Client: My target is UPF0102 protein SAMN04489737_1668 from Arcanobacterium: METLNNRQSLGAWGEETASRYVQSRGWAVLDRNWRSPAGELDIVAYDPARDALVAIEVKTRRCIRYGAPEEAVTGQKIERIRRAFGHWQHIQRRRAARIAIDVIAITARTVDDFRLNHIRNVA

My starting nanobody, numbered sequentially, is: QVQLVESGGGLVQAGGSLRLSCAASGFTFSIQYTAWYRQAPGKEREWVAAINSGDGSTRYADSVKGRFTISRDNAKNTVYLQMNSLKPEDTAVYYCNVWADSRGGGPTEYWGQGTQVTVSA

Computed backbone of the complex, before any changes:
Amino acid sequence: METLNNRQSLGAWGEETASRYVQSRGWAVLDRNWRSPAGELDIVAYDPARDALVAIEVKTRRCIRYGAPEEAVTGQKIERIRRAFGHWQHIQRRRAARIAIDVIAITARTVDDFRLNHIRNVA
Amino acid sequence: QVQLVESGGGLVQAGGSLRLSCAASGFTFSIQYTAWYRQAPGKEREWVAAINSGDGSTRYADSVKGRFTISRDNAKNTVYLQMNSLKPEDTAVYYCNVWADSRGGGPTEYWGQGTQVTVSA
Repeated sequence: METLNNRQSLGAWGEETASRYVQSRGWAVLDRNWRSPAGELDIVAYDPARDALVAIEVKTRRCIRYGAPEEAVTGQKIERIRRAFGHWQHIQRRRAARIAIDVIAITARTVDDFRLNHIRNVA
Repeated sequence: QVQLVESGGGLVQAGGSLRLSCAASGFTFSIQYTAWYRQAPGKEREWVAAINSGDGSTRYADSVKGRFTISRDNAKNTVYLQMNSLKPEDTAVYYCNVWADSRGGGPTEYWGQGTQVTVSA
């Protein structure tokens, strides 16, 4: 059982966990931790059920117990993601019928005891 | 207690077949997805196939399409991976991965211990 001792380790674990989640659902993970002057994207994936390119913002927090209210992603953050995603699509020359932004929120007591909330189509 | 038990691994010659099983027990809440991952020595664990427990839809990694088939037996709560036309590059430890609902409402992840598949040239 690994501890979630620092912010960088927690975030990296959360992104890896979110990546496994979407892969287990049959999504294709196209990019991770993509950076540009327009902003950053945690995960870019293709959801075949929606026929959509999806930018996924991953939020991970540690907790003692479950049940605390989930903090929403701000409209400002969503707009930064949208701009970076447009840039990603241009540079990568990727097309799909739909574009979406999702949030995956992970609340963890330990790496072996966590809960995931996948919020589709936040934008 | 929740358990995932993999079986069916072994040594097989190239071109041969194996059928892996993942038997799930002790789950209080619904299983949403079952997937197979594999990890070859010195490589990262990679996704192989997945099945949606609800509608039965399946997905496959490009490297295994047409050769591997994932299926589920609802009565036995068991997921299978039929592996045909095996190649040496399929050699890996194969892990069962389950995403199931939790007491907190959202899904969480469970892993089996893995079963070794070795494909000789």

Consultant: The structures and effects I describe are predictions from a structural model, plausible but unverified by measurement.

Client: What does W99L do in the first round?

Consultant: It is predicted to impair binding severely. In the binder's CDR3, W99 lies against the target's R20, Y21, S24, F114 and L116, and hydrogen-bonds to S24. With leucine, no reliable pose emerges. Leucine is greasy too, but probably too small to span this patch, and its side chain cannot donate a hydrogen bond.

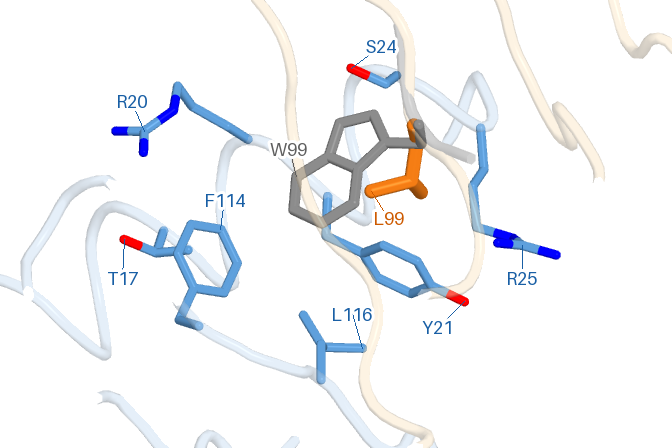
W99L overlaid on the earlier pose near target Y21, F114 and L116, with the old side chain gray, the new one orange and target residues blue. Only one of the repeated predictions is pictured each time, with dashes for its possible hydrogen bonds; some don't hold up in repeat predictions, and the text doesn't count them.

Client: What about A35E, in CDR1?

Consultant: Predicted binding suffers badly. The binder's A35 rests against S24 on the target's helix, and the glutamate variant has no dependable placement. I infer that a spot suited to a methyl group cannot take a longer, charged side chain.

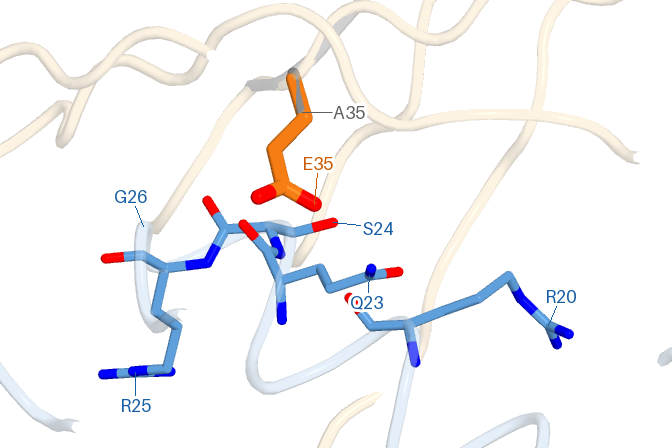
A35E overlaid on the earlier pose, with target Q23, S24 and R25.

Client: And R59W+G104E?

Consultant: The pair is predicted to impair binding. In CDR2, R59 touches the target's G26, while tryptophan reaches R25 as well. In CDR3, G104 only grazes the target's R115, while glutamate rests against it. However, the binder's A35 loses contact with S24. Added contacts evidently need not help, though I cannot tell which mutation is responsible.

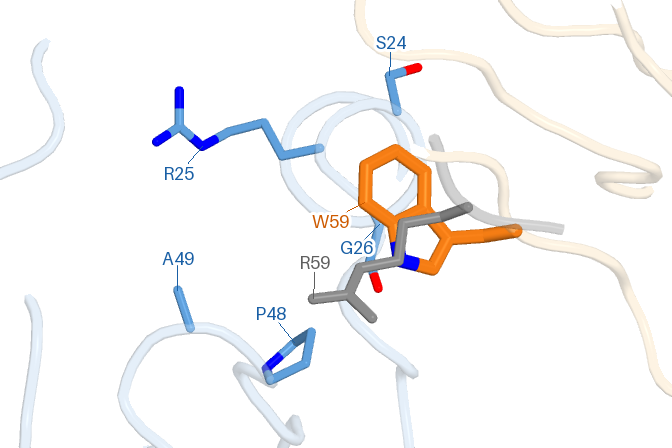
R59W near target S24, R25 and G26.

Client: How does A50Q+W99M fare?

Consultant: A large loss of binding is predicted. A50, in CDR2, is another small residue against the target's S24, and the variant has no trustworthy pose. Glutamine may crowd that spot, and flexible methionine lacks the broad face of W99. Either could be enough.

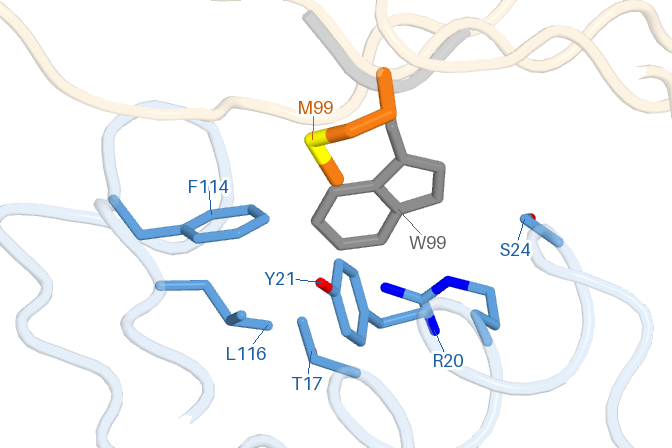
W99M overlaid on the earlier pose, with target Y21, F114 and L116.

Client: What happens with G104D+E109F?

Consultant: Together they are predicted to impair binding greatly, leaving the pose uncertain. The binder's G104 hardly meets R115, but E109, also in CDR3, contacts the target's F114 and forms a salt bridge with its R20. Phenylalanine cannot pair with that charge, which is my suspicion, although the aspartate may contribute.

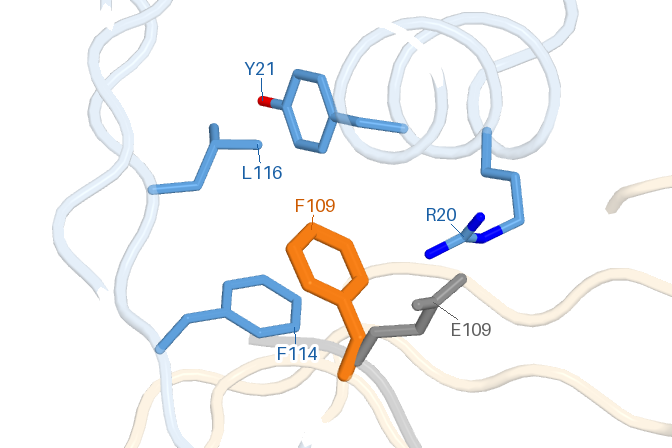
E109F overlaid on the earlier pose, with target R20 and F114.

Client: What does Y33D do?

Consultant: It sharply impairs predicted binding. Y33, in CDR1, lies against the target's S24 and R25. Aspartate keeps both contacts and adds a salt bridge to R25, while the binder's T108 loses its hydrogen bond to the target's F114 backbone. The ring's broad surface seems worth more than an exposed charge pair, which must compete with water.

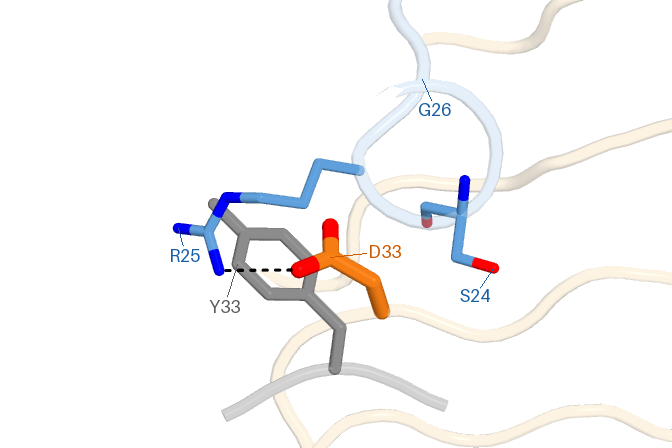
Y33D beside target S24, R25 and G26.

Client: And A50T+E109L?

Consultant: This is predicted to impair binding heavily, with no convincing pose. Threonine puts a branched side chain where alanine meets the target's S24, and leucine removes the charge that pairs with its R20. Both positions have now changed twice, but never alone, so the blame stays unassigned.

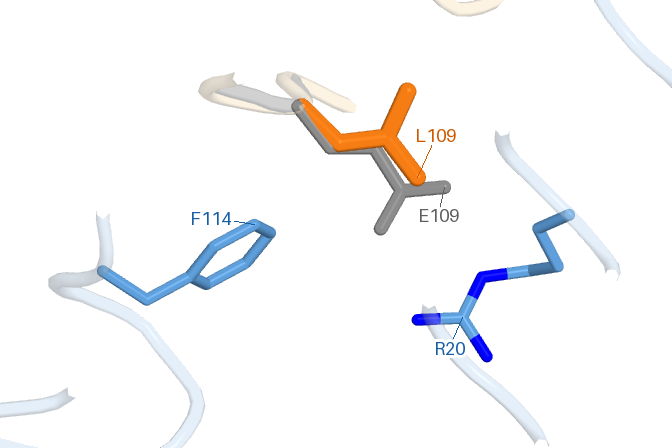
E109L overlaid on the earlier pose, with target R20 and F114.

Client: What about R59K+W99Y?

Consultant: Binding is predicted to be much weaker, and the variant finds no reliable placement. Lysine keeps the positive charge near the target's G26, and tyrosine keeps an aromatic ring for the patch around its Y21. Tryptophan's larger double ring may be needed there, though the lysine could also matter.

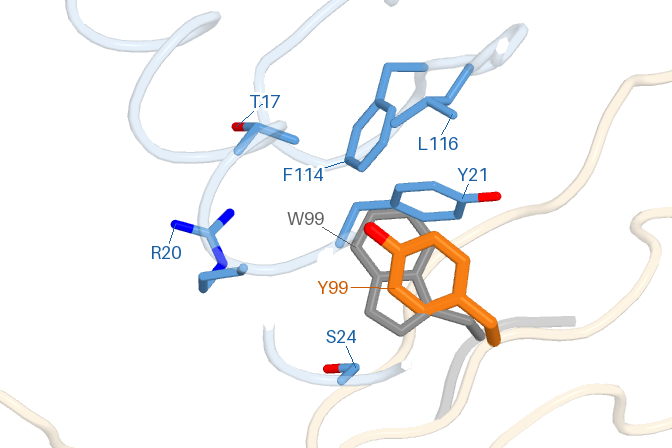
W99Y overlaid on the earlier pose, with target Y21, F114 and L116.

Client: How does Q32D do?

Consultant: Predicted binding is essentially unchanged, so the starting design remains the incumbent. Q32, in CDR1, has no stable contact, and aspartate merely brushes the target's R25. The binder's W47 and A50 lose their contacts with the target's Q23 and S24, at no apparent net cost.

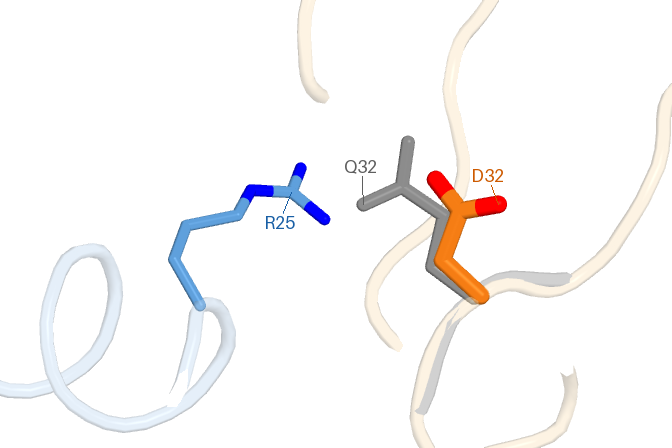
Q32D near target R25, with the old binder overlaid on the new pose.

Client: And G104L?

Consultant: It makes no real difference to predicted binding and is not kept. Leucine rests on the target's R115 and makes a backbone hydrogen bond with it, where glycine scarcely reached. Meanwhile, the binder's W99 loses contact with R20, so gain and loss may cancel.

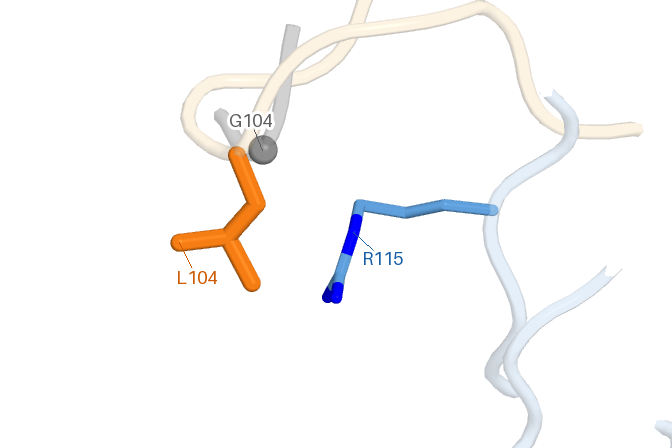
G104L beside target R115.

Client: What comes of Y33F+W99D?

Consultant: The prediction is a severe impairment of binding, without a dependable pose. Phenylalanine drops the hydroxyl from the ring beside the target's S24 and R25. Aspartate puts a small, charged group where tryptophan covered its Y21, F114 and L116. That looks the likelier cause, but this round cannot separate them.

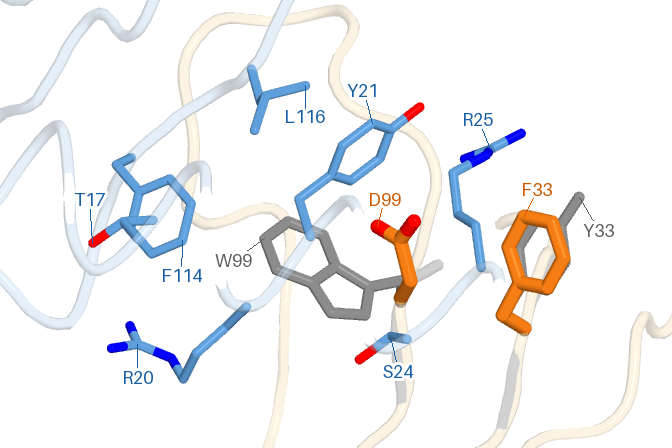
Y33F+W99D overlaid on the earlier pose, with target Y21, S24, R25, F114 and L116.

Client: What about T108A, in CDR3?

Consultant: It is predicted to improve binding greatly and becomes the incumbent. Threonine hydrogen-bonds to the target's F114 backbone, whereas alanine makes no lasting contact. The pose shifts: the binder's Y33 leaves R25, its A35 and A50 leave S24, and its R45 approaches the like-charged R20. These contacts do not explain the gain. Perhaps alanine lets the loop settle more comfortably.

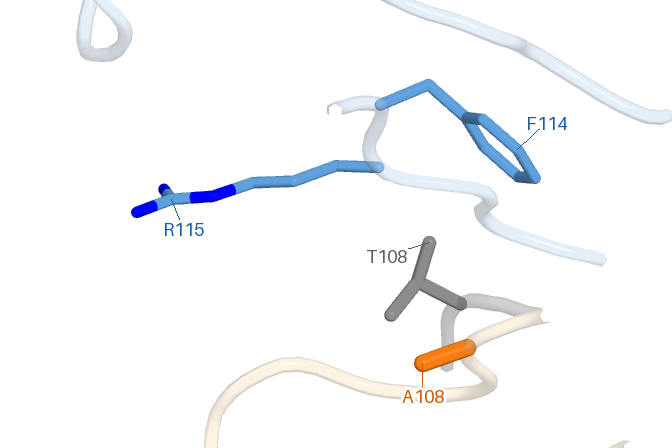
T108A near target F114 and R115.

Client: With T108A in place, what does G104R do?

Consultant: Binding is predicted to stay about level, and the incumbent stands. Neither glycine nor arginine holds a steady contact with the target, though the binder's W47 loses touch with Q23. Position 104 appears peripheral.

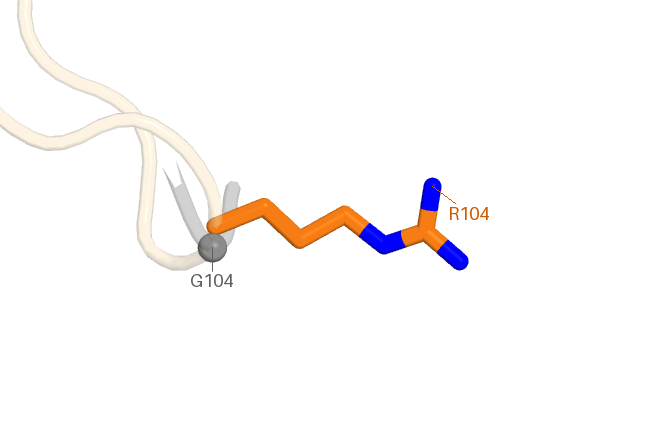
G104R, with no target residue close enough to be drawn.

Client: And Y33D+R59Q?

Consultant: Against the incumbent, this is predicted to impair binding strongly. Aspartate trades tyrosine's contact with the target's S24 for a salt bridge with R25. Glutamine rests on G26, where arginine skimmed G26 and W27. As the pose shifts, the binder's A35 regains contact with S24, and N97 and W99 hydrogen-bond to it, but E109 leaves F114. The result echoes Y33D alone, suggesting that losing the ring matters, although R59Q may contribute.

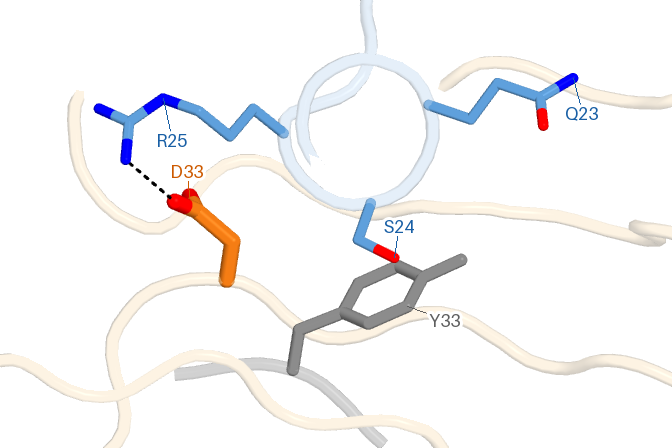
Y33D near target Q23, S24 and R25.

Client: How about D101E+P107L, both in CDR3?

Consultant: The pair is predicted to improve binding and joins T108A in the incumbent. D101 only grazes the target's R25, and glutamate has no steady contact. Leucine keeps proline's contact with the target's Y21 and adds a backbone-to-backbone hydrogen bond with L116, on a strand. Unlike proline, leucine has a backbone NH to donate, which may explain the gain, but neither mutation appears alone.

The pose moves too. The binder's Y33 now contacts Y21 and R25, hydrogen-bonding to the latter, and its R45 moves away from the like-charged R20. W99 gives up its contacts with R20 and S24.

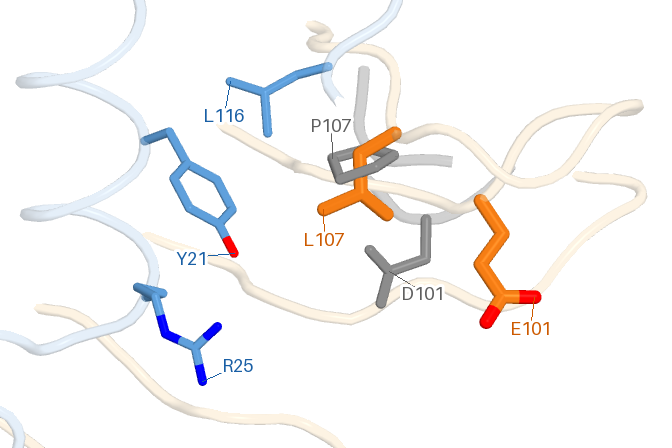
D101E+P107L with target Y21, R25 and L116.

Client: What does N97R do?

Consultant: It is predicted to impair binding drastically, so it is dropped. N97, in CDR3, hydrogen-bonds to the target's S24, and with arginine no credible pose remains. A long, positive side chain probably crowds this site and may repel the target's nearby R20.

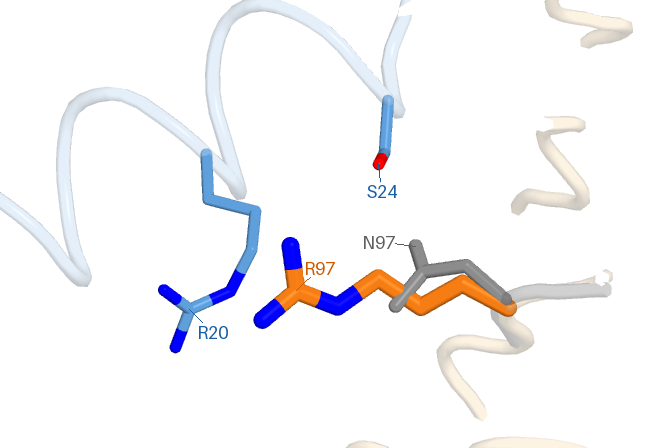
N97R overlaid on the earlier pose, with target R20 and S24.

Client: Which design is best overall?

Consultant: The one carrying D101E+P107L+T108A, with a confidently modelled interface and far better predicted binding than the start: QVQLVESGGGLVQAGGSLRLSCAASGFTFSIQYTAWYRQAPGKEREWVAAINSGDGSTRYADSVKGRFTISRDNAKNTVYLQMNSLKPEDTAVYYCNVWAESRGGGLAEYWGQGTQVTVSA

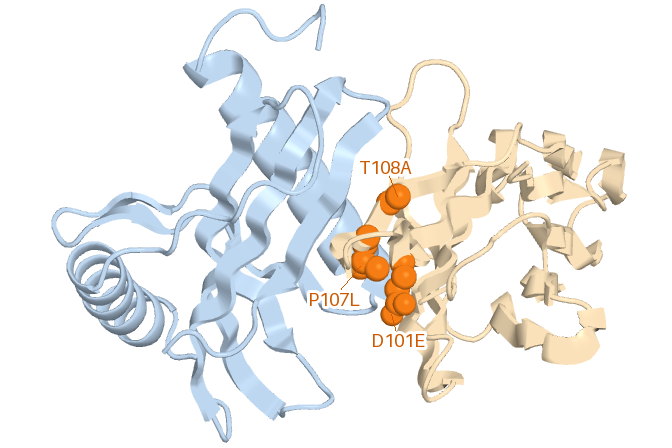
The whole final complex, with the target pale blue, the binder pale orange and side chains that differ from the start as orange spheres.

Client: What does this target want from a binder?

Consultant: The predictions favor covering its helix from R20 to R25 and its strand from F114 to L116. On the binder, that means tryptophan at 99 over the target's Y21, F114 and L116, and tyrosine at 33 against Y21, S24 and R25. Around the target's S24, they favor compact residues: alanine at 35, asparagine at 97 and, less certainly, alanine at 50.

Glutamate at 109 appears worth keeping for its salt bridge to R20. Alanine is preferred to threonine at 108, and leucine at 107, introduced alongside E101, allows backbone pairing with the target's L116. In the final model, the binder's Y37, W47 and W111 add framework contacts along the helix, R59 hydrogen-bonds to the target's W27 backbone, and S102 to its R115.

The predictions argue against shrinking W99, swapping the ring of Y33 for an acid, or putting long, charged side chains at 35 or 97. Single mutations at 32 and 104 bring no predicted gain, even when they add a contact.